Designing a minibinder against the toxin RelE

The target is the addiction module toxin RelE from Candidatus Paceibacterota, possibly a single domain of it: MYAVKFTRSAKKSFSKIATREQKRIALAIEKLAQDPTIGKSLKGVLKNLWSLRIGAYRVIYQIVKKELVIMVFAVGHRREIYR

The starting binder is a helical protein of 75 residues: QPPPTEEDFEIAVIKINTFKLNPKFRGLMKEVKKEYNEVLAAFEANGVKYLTKEDEERFLKIQKIIASVTLELAQ

In silico complex, binder last:
């Protein structure tokens, strides 16, 4: 069972998401804590980065196996909304 | 180097928008987002979702900046 941690900016980004979507994302994160490999491994050499898609949203995270930690670096809508 | 995909743009914008909320990277991410928006517009304007070599290089620079910020945050 992995502990899920958010960077300060990821926590801020999550708090700005509508409550209904926060609940959906939180449920998906509970599944990550049980199995961090349910996401998609991102190409590149940068620190075992992964992405999990939840509807119109994505969570960008790192698996820190040694510490049994999932570190969430970014979360947000997969498309920018122009104003 | 394969061309950027729609997924690459999605991951980039989520990182840019999240990292902008960190005061240390706010100015840098604002500049990166301006460039991102120009490259995204080029990507979508043709209807076939591809970039010129020039615009591919612009997007690669964006990705490298984002990766550098990600690395710093991982430490």
């Amino acid at each position: 069972m992995y502990a899920v941690k958010f960077t300060r900016s990821a926590k801020k980004s999550f708090s700005k998401i509508a409550t209904r979507e926060q609940k959906r994302i939180a449920l998906a994160i509970e599944k990550l804590a049980q199995d961090p490999t349910i996401g998609k491994s991102l190409k590149g050499v940068l620190k075992n980065l992964w992405s999990l898609r939840i509807g119109a949203y994505r969570v960008i995270y790192q698996i820190v196996k040694k510490e049994l930690v999932i570190m969430v670096f970014a979360v947000g809508h997969r498309r920018e909304i122009y104003r | 180097q394969p061309p950027p995909t729609e997924e690459d743009f999605e991951i980039a914008v989520i990182k840019i928008n999240t990292f902008k909320l960190n005061p240390k990277f706010r100015g840098l991410m604002k500049e990166v987002k301006k460039e991102y928006n120009e490259v995204l517009a080029a990507f979508e304007a043709n209807g076939v979702k591809y970039l010129t070599k020039e615009d591919e290089e612009r997007f690669l620079k964006i990705q490298k900046i984002i990766a550098s910020v990600t690395l710093e945050l991982a430490q």

The site on the target combines a basic patch (Lys40, Arg58 and Arg78), a strand running from Phe73 to His77, and the nonpolar loop residues Leu42, Val45, Leu46 and Leu49. The binder lays its first helix across the basic patch and the strand, and its third helix beside Leu46, Leu49 and Phe73. All structures and binding effects described here are computed predictions, and none has been measured. Each mutant is made from, and compared with, the running best, which is initially the starting binder.

If we mutate the binder's Glu10 to Leu, what we see is much looser predicted binding. Glu10, on the first helix, forms salt bridges with the target's Arg58 and Arg78. Leucine offers these arginines no counter-charge, which probably explains why the mutant has no reliable docked position.

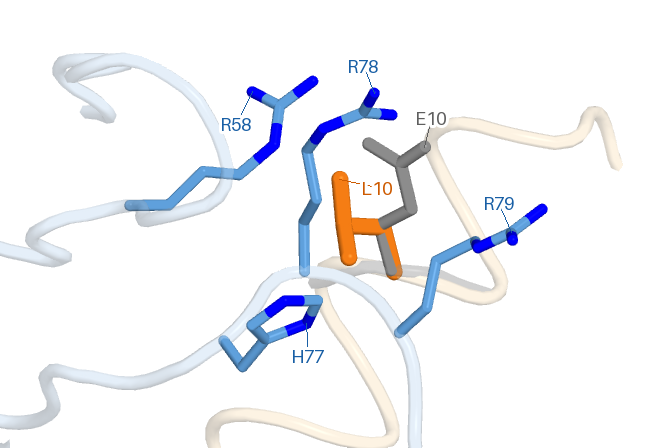
Glu10 to Leu, overlaid on the earlier pose near the target's Arg58 and Arg78, with the old side chain gray, the new one orange and target residues blue. The close-ups each come from a single predicted structure, whose polar contacts are dashed; the description keeps to bonds found in a majority of the models.

In this binder, Glu7 to Tyr sharply reduces predicted binding. Glu7 lies one helical turn from Glu10 and pairs with the target's Lys40 and Arg58. An aromatic ring can stack against such cations, but here it seems a poor substitute for a carboxylate, and the binder's placement becomes uncertain.

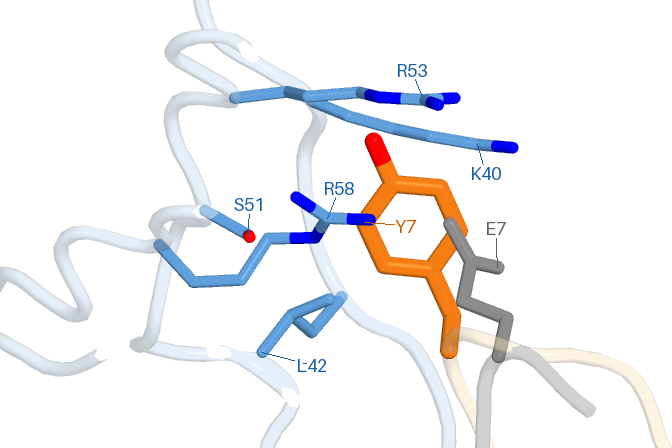
Glu7 to Tyr, with the target's Lys40, Arg53 and Arg58.

Glu10 to Asp is worth a look, because it is predicted to impair binding severely. The charge is preserved, yet no dependable pose emerges. Aspartate is one methylene shorter and may be unable to reach both Arg58 and Arg78 on the target; it is also less favorable within a helix.

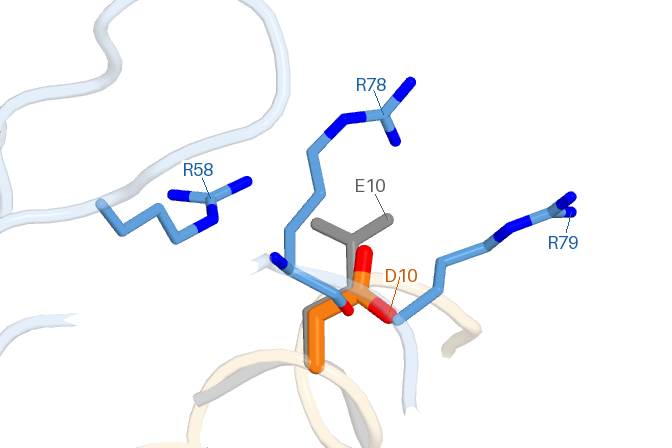
Glu10 to Asp, overlaid on the earlier pose near the target's Arg58 and Arg78.

Carrying Thr70 to Val, the modelled complex appears more stable than the running best. Thr70, on the binder's third helix, rests against the target's Leu49, whereas valine meets Leu46 and Phe73. The two side chains have nearly the same shape, but valine has a methyl in place of the hydroxyl, which likely suits these greasy neighbors. Val70 is carried forward.

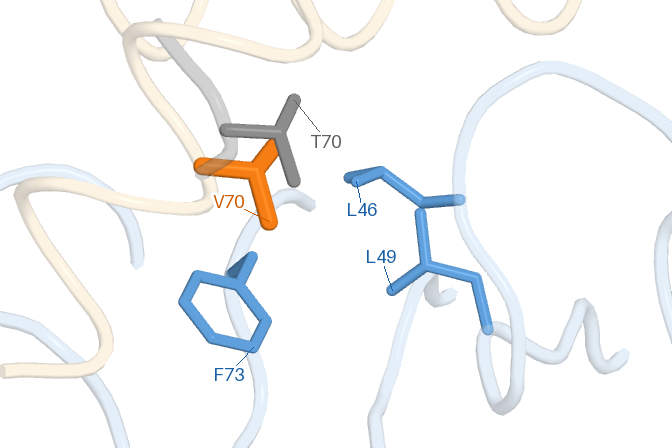
Thr70 to Val, with the target's Leu46, Leu49 and Phe73.

Here Asn22 to Asp raises predicted binding. This binder loop residue only grazes the target's Ser9, both before and after. Elsewhere, the binder's Lys64 gains contact with the target's Val45, while Glu7 loses its close fit against the target's Lys40 but keeps the salt bridge. These contacts do not clearly explain the gain, though extra negative charge may help near a basic target. Asp22 joins Val70 in the running best.

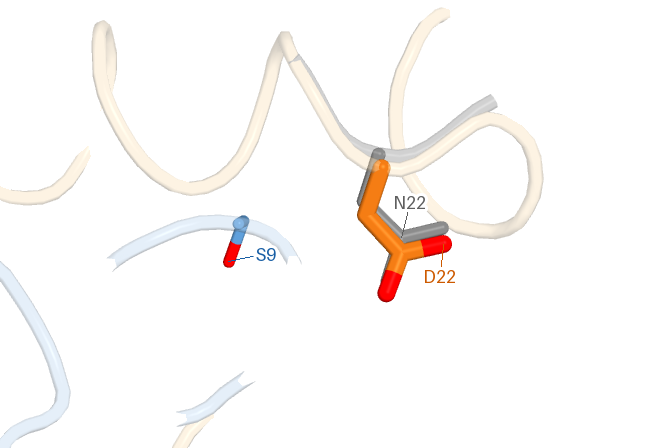
Asn22 to Asp, with the target's Ser9.

If we mutate Ile14 to Tyr, we see far looser predicted binding. Ile14 sits in the middle of the binder's first helix, nestled against the target's Arg58 and the strand from Ala74 to His77. The mutant cannot be docked with any certainty, plausibly because a long, rigid ring does not fit where the helix lies so close to the target's backbone.

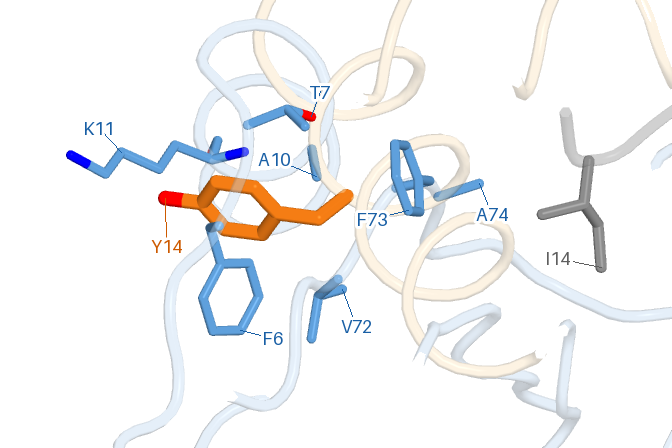
Ile14 to Tyr, overlaid on the earlier pose near the target's Ala10, Phe73 and Ala74.

In this binder, Glu7 to Trp greatly reduces computed binding. The charge that paired with the target's Lys40 and Arg58 is gone, and the model finds no convincing arrangement of the complex. As with tyrosine, added aromatic surface apparently cannot make up for the salt bridges.

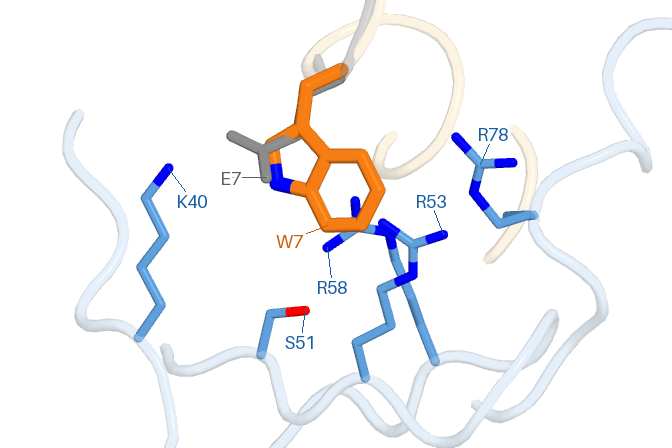
Glu7 to Trp, overlaid on the earlier pose near the target's Lys40, Arg53 and Arg58.

Glu44 to Tyr is worth a look, because it hardly moves predicted binding. Glu44, on the binder's second helix, hydrogen bonds to the target's Tyr82, while the new tyrosine merely brushes Ile81 and Tyr82. A hydrogen bond at the rim competes with water and may be worth little. The running best keeps Glu44.

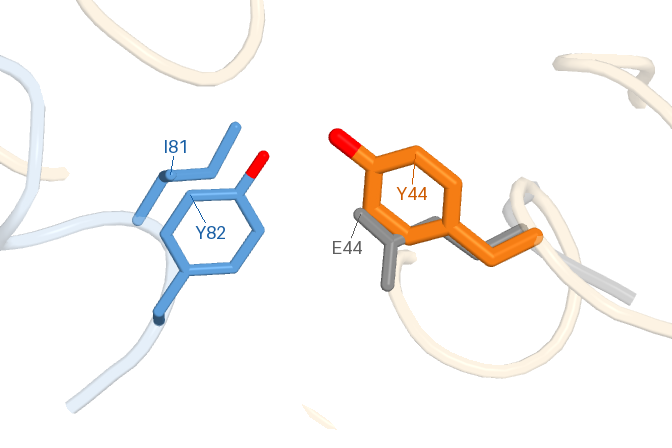
Glu44 to Tyr, with the target's Ile81 and Tyr82.

Carrying Val70 to Ala, the predicted complex appears less stable than the running best. Valine touches the target's Leu46 and Phe73, but alanine leaves Leu46 and scarcely reaches Phe73. Being nonpolar is evidently not enough here, and the side chain probably needs some bulk to fill the gap.

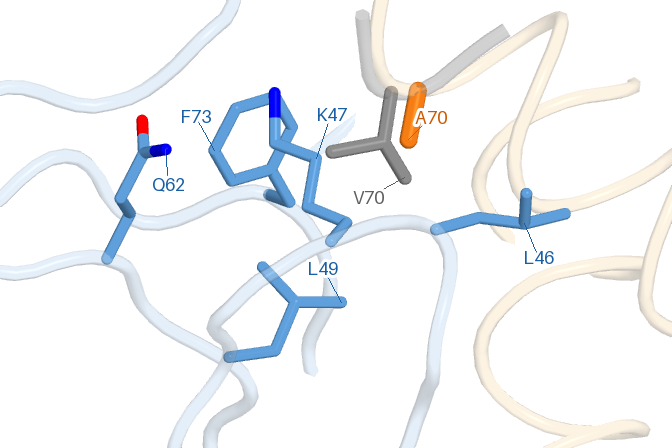
Val70 to Ala, with the target's Leu46, Leu49 and Phe73.

Here Val70 to Ile keeps predicted binding about steady. Isoleucine retains the contacts with the target's Leu46 and Phe73 and adds Leu49, while the binder's Asn17 loses a hydrogen bond to the target's Glu80. The two changes may offset each other, or valine may already fill the space adequately. Val70 stays.

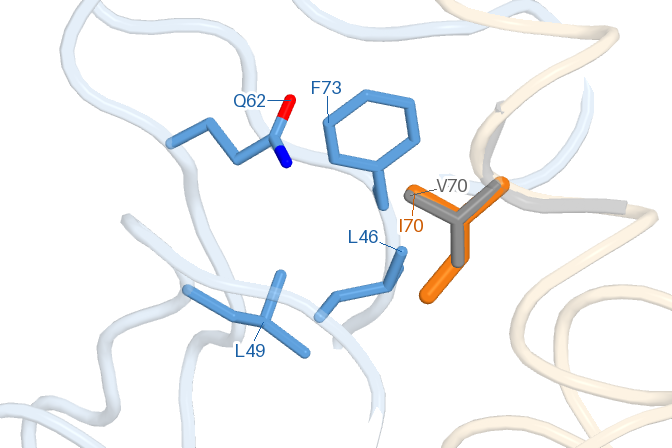
Val70 to Ile, with the target's Leu46, Leu49 and Phe73.

If we mutate Phe19 to Ala, the result is much looser predicted binding. Phe19, toward the end of the binder's first helix, lies against the target's Phe73, and without its ring the binder has no well-defined pose. The loss probably removes an important hydrophobic contact, and it could also loosen the binder's own core.

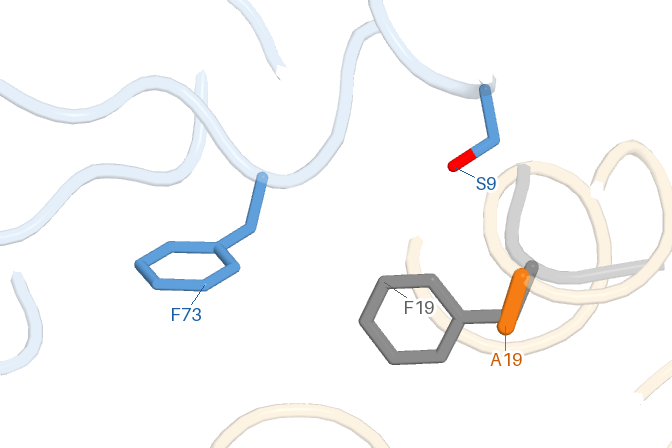
Phe19 to Ala, overlaid on the earlier pose near the target's Ser9 and Phe73.

In this binder, Leu71 to Glu strongly reduces predicted binding. Leu71, on the third helix, leans on the target's Leu46, whereas glutamate makes no lasting contact with the target. The binder's Leu73 picks up the target's Thr7, but its Ile11 loses Arg58 and its Ile14 loses Ala74 and Val75. A charge beside this nonpolar loop seems to shift the whole binder, so an acid is not welcome everywhere on a basic target.

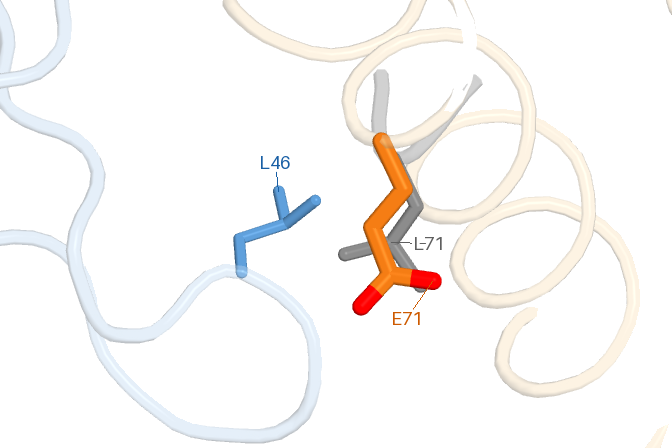
Leu71 to Glu, with the target's Leu46.

Leu73 to Val is worth a look, because it impairs computed binding. Both side chains touch the target's Phe73 from the binder's third helix, but in the mutant the binder's Phe19 loses its own contact with that ring. The longer leucine may therefore help hold this hydrophobic cluster together.

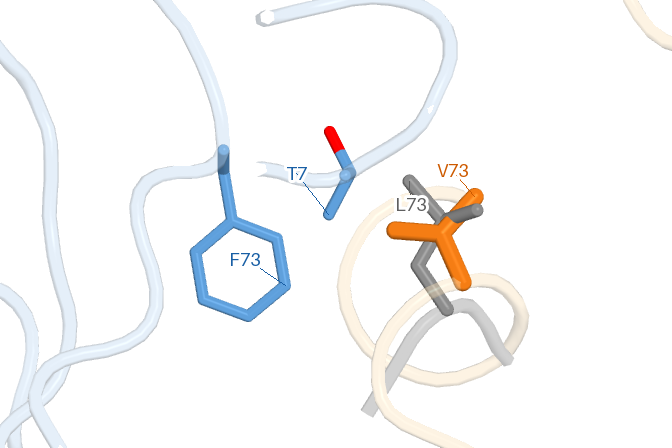
Leu73 to Val, with the target's Thr7 and Phe73.

Carrying Glu7 to Lys, the modelled complex appears far less stable than the running best. Salt bridges to the target's Lys40 and Arg58 give way to likely repulsion, and no trustworthy pose remains. Since the neutral aromatics also do badly, the simplest reading is that this position needs its negative charge.

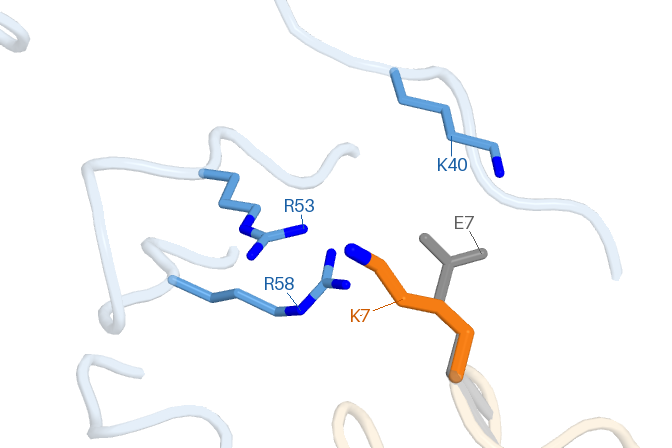
Glu7 to Lys, overlaid on the earlier pose near the target's Lys40, Arg53 and Arg58.

Here Val13 to Met leaves predicted binding essentially unchanged. Val13, on the binder's first helix, contacts the target's Glu80 and Ile81, and methionine keeps only Ile81. The position seems to have room for a longer, flexible side chain without rewarding it, and Val13 is retained.

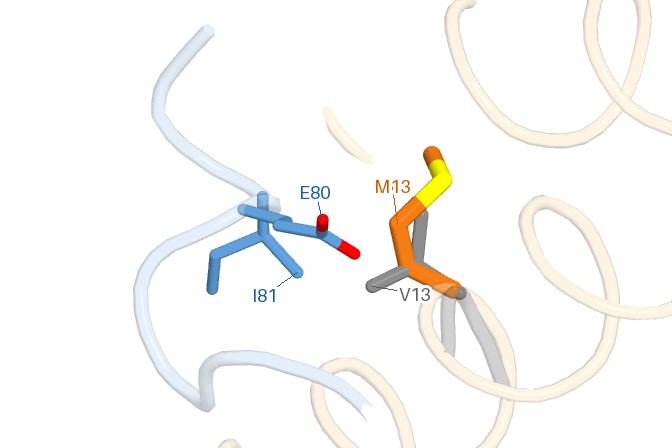
Val13 to Met, with the target's Glu80 and Ile81.

If we mutate Glu10 to Arg, what we see is far looser predicted binding. The acid that bridged the target's Arg58 and Arg78 becomes a cation facing them, and the binder no longer settles into a credible position. Together with leucine and aspartate, this suggests that both the charge and the length of glutamate matter.

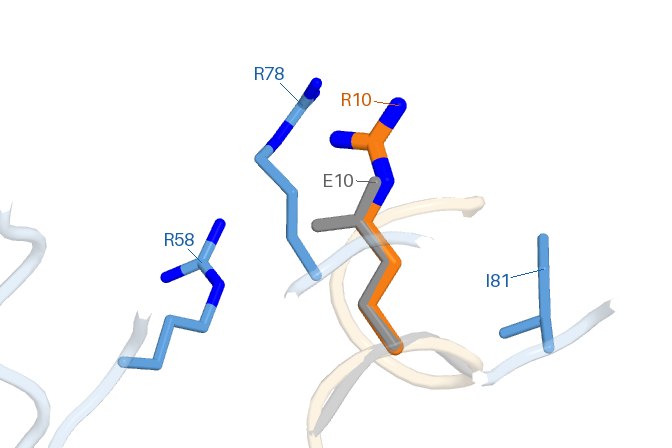
Glu10 to Arg, overlaid on the earlier pose near the target's Arg58, Arg78 and Ile81.

In this binder, Lys15 to Leu boosts predicted binding. Lys15, on the first helix, touches the target's Ile60, and leucine reaches both Ile60 and Ala74. It probably helps by covering nonpolar surface without burying a charge. The surrounding contacts also shift: the binder's Glu10, Gln63 and Val70 gain the target's Ile81, Val45 and Leu49, respectively. Meanwhile the binder's Thr18 loses a hydrogen bond to the backbone of the target's Val75, and its Ala67 leaves the target's Val45 and Leu46. Leu15 is carried forward.

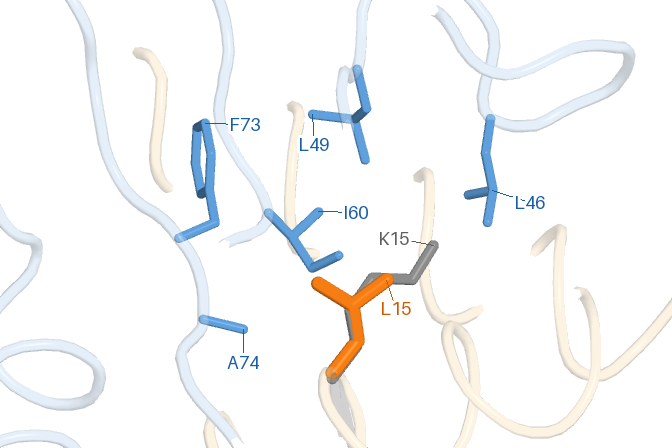
Lys15 to Leu, with the target's Ile60, Phe73 and Ala74.

The best design overall combines Thr70 to Val, Asn22 to Asp and Lys15 to Leu. It is predicted to bind far better than the starting binder, and its interface is modelled with confidence.

Its sequence is: QPPPTEEDFEIAVILINTFKLDPKFRGLMKEVKKEYNEVLAAFEANGVKYLTKEDEERFLKIQKIIASVVLELAQ

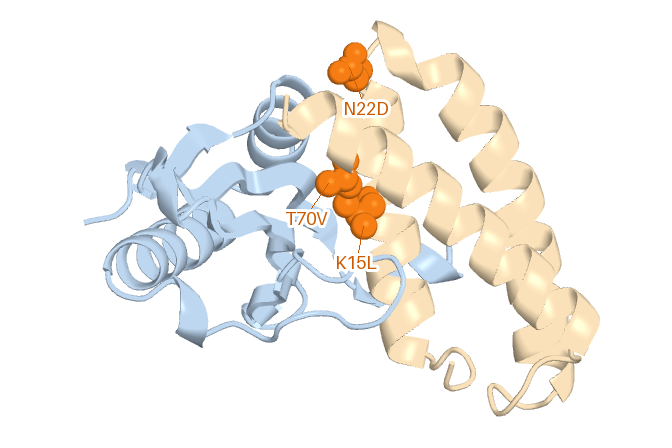
The whole final complex, with the target pale blue, the binder pale orange and the side chains that differ from the start as orange spheres.

For this target, the predictions favor a first helix that presents glutamates at binder positions 7 and 10, with Glu7 pairing with the target's Lys40 and Arg58, and Glu10 with Arg58 and Arg78. Beside them, they favor a compact isoleucine at position 14 against the target's strand, and leucine at position 15 over the target's Ile60 and Ala74. Around the target's Phe73 they favor a hydrophobic cluster from the binder: Phe19, Leu73, and valine or isoleucine at position 70. Binder position 71 does better with leucine than with an acid, although it makes no steady target contact in the final model. Aspartate is preferred to asparagine at position 22 for reasons that remain unclear, and positions 13 and 44 tolerate the substitutions tried.

The changes to avoid, according to these predictions, are removing or reversing the charge at binder positions 7 and 10, shortening Glu10, putting a bulky ring at position 14, placing an acid at position 71, and trimming the side chains at positions 19, 70 and 73.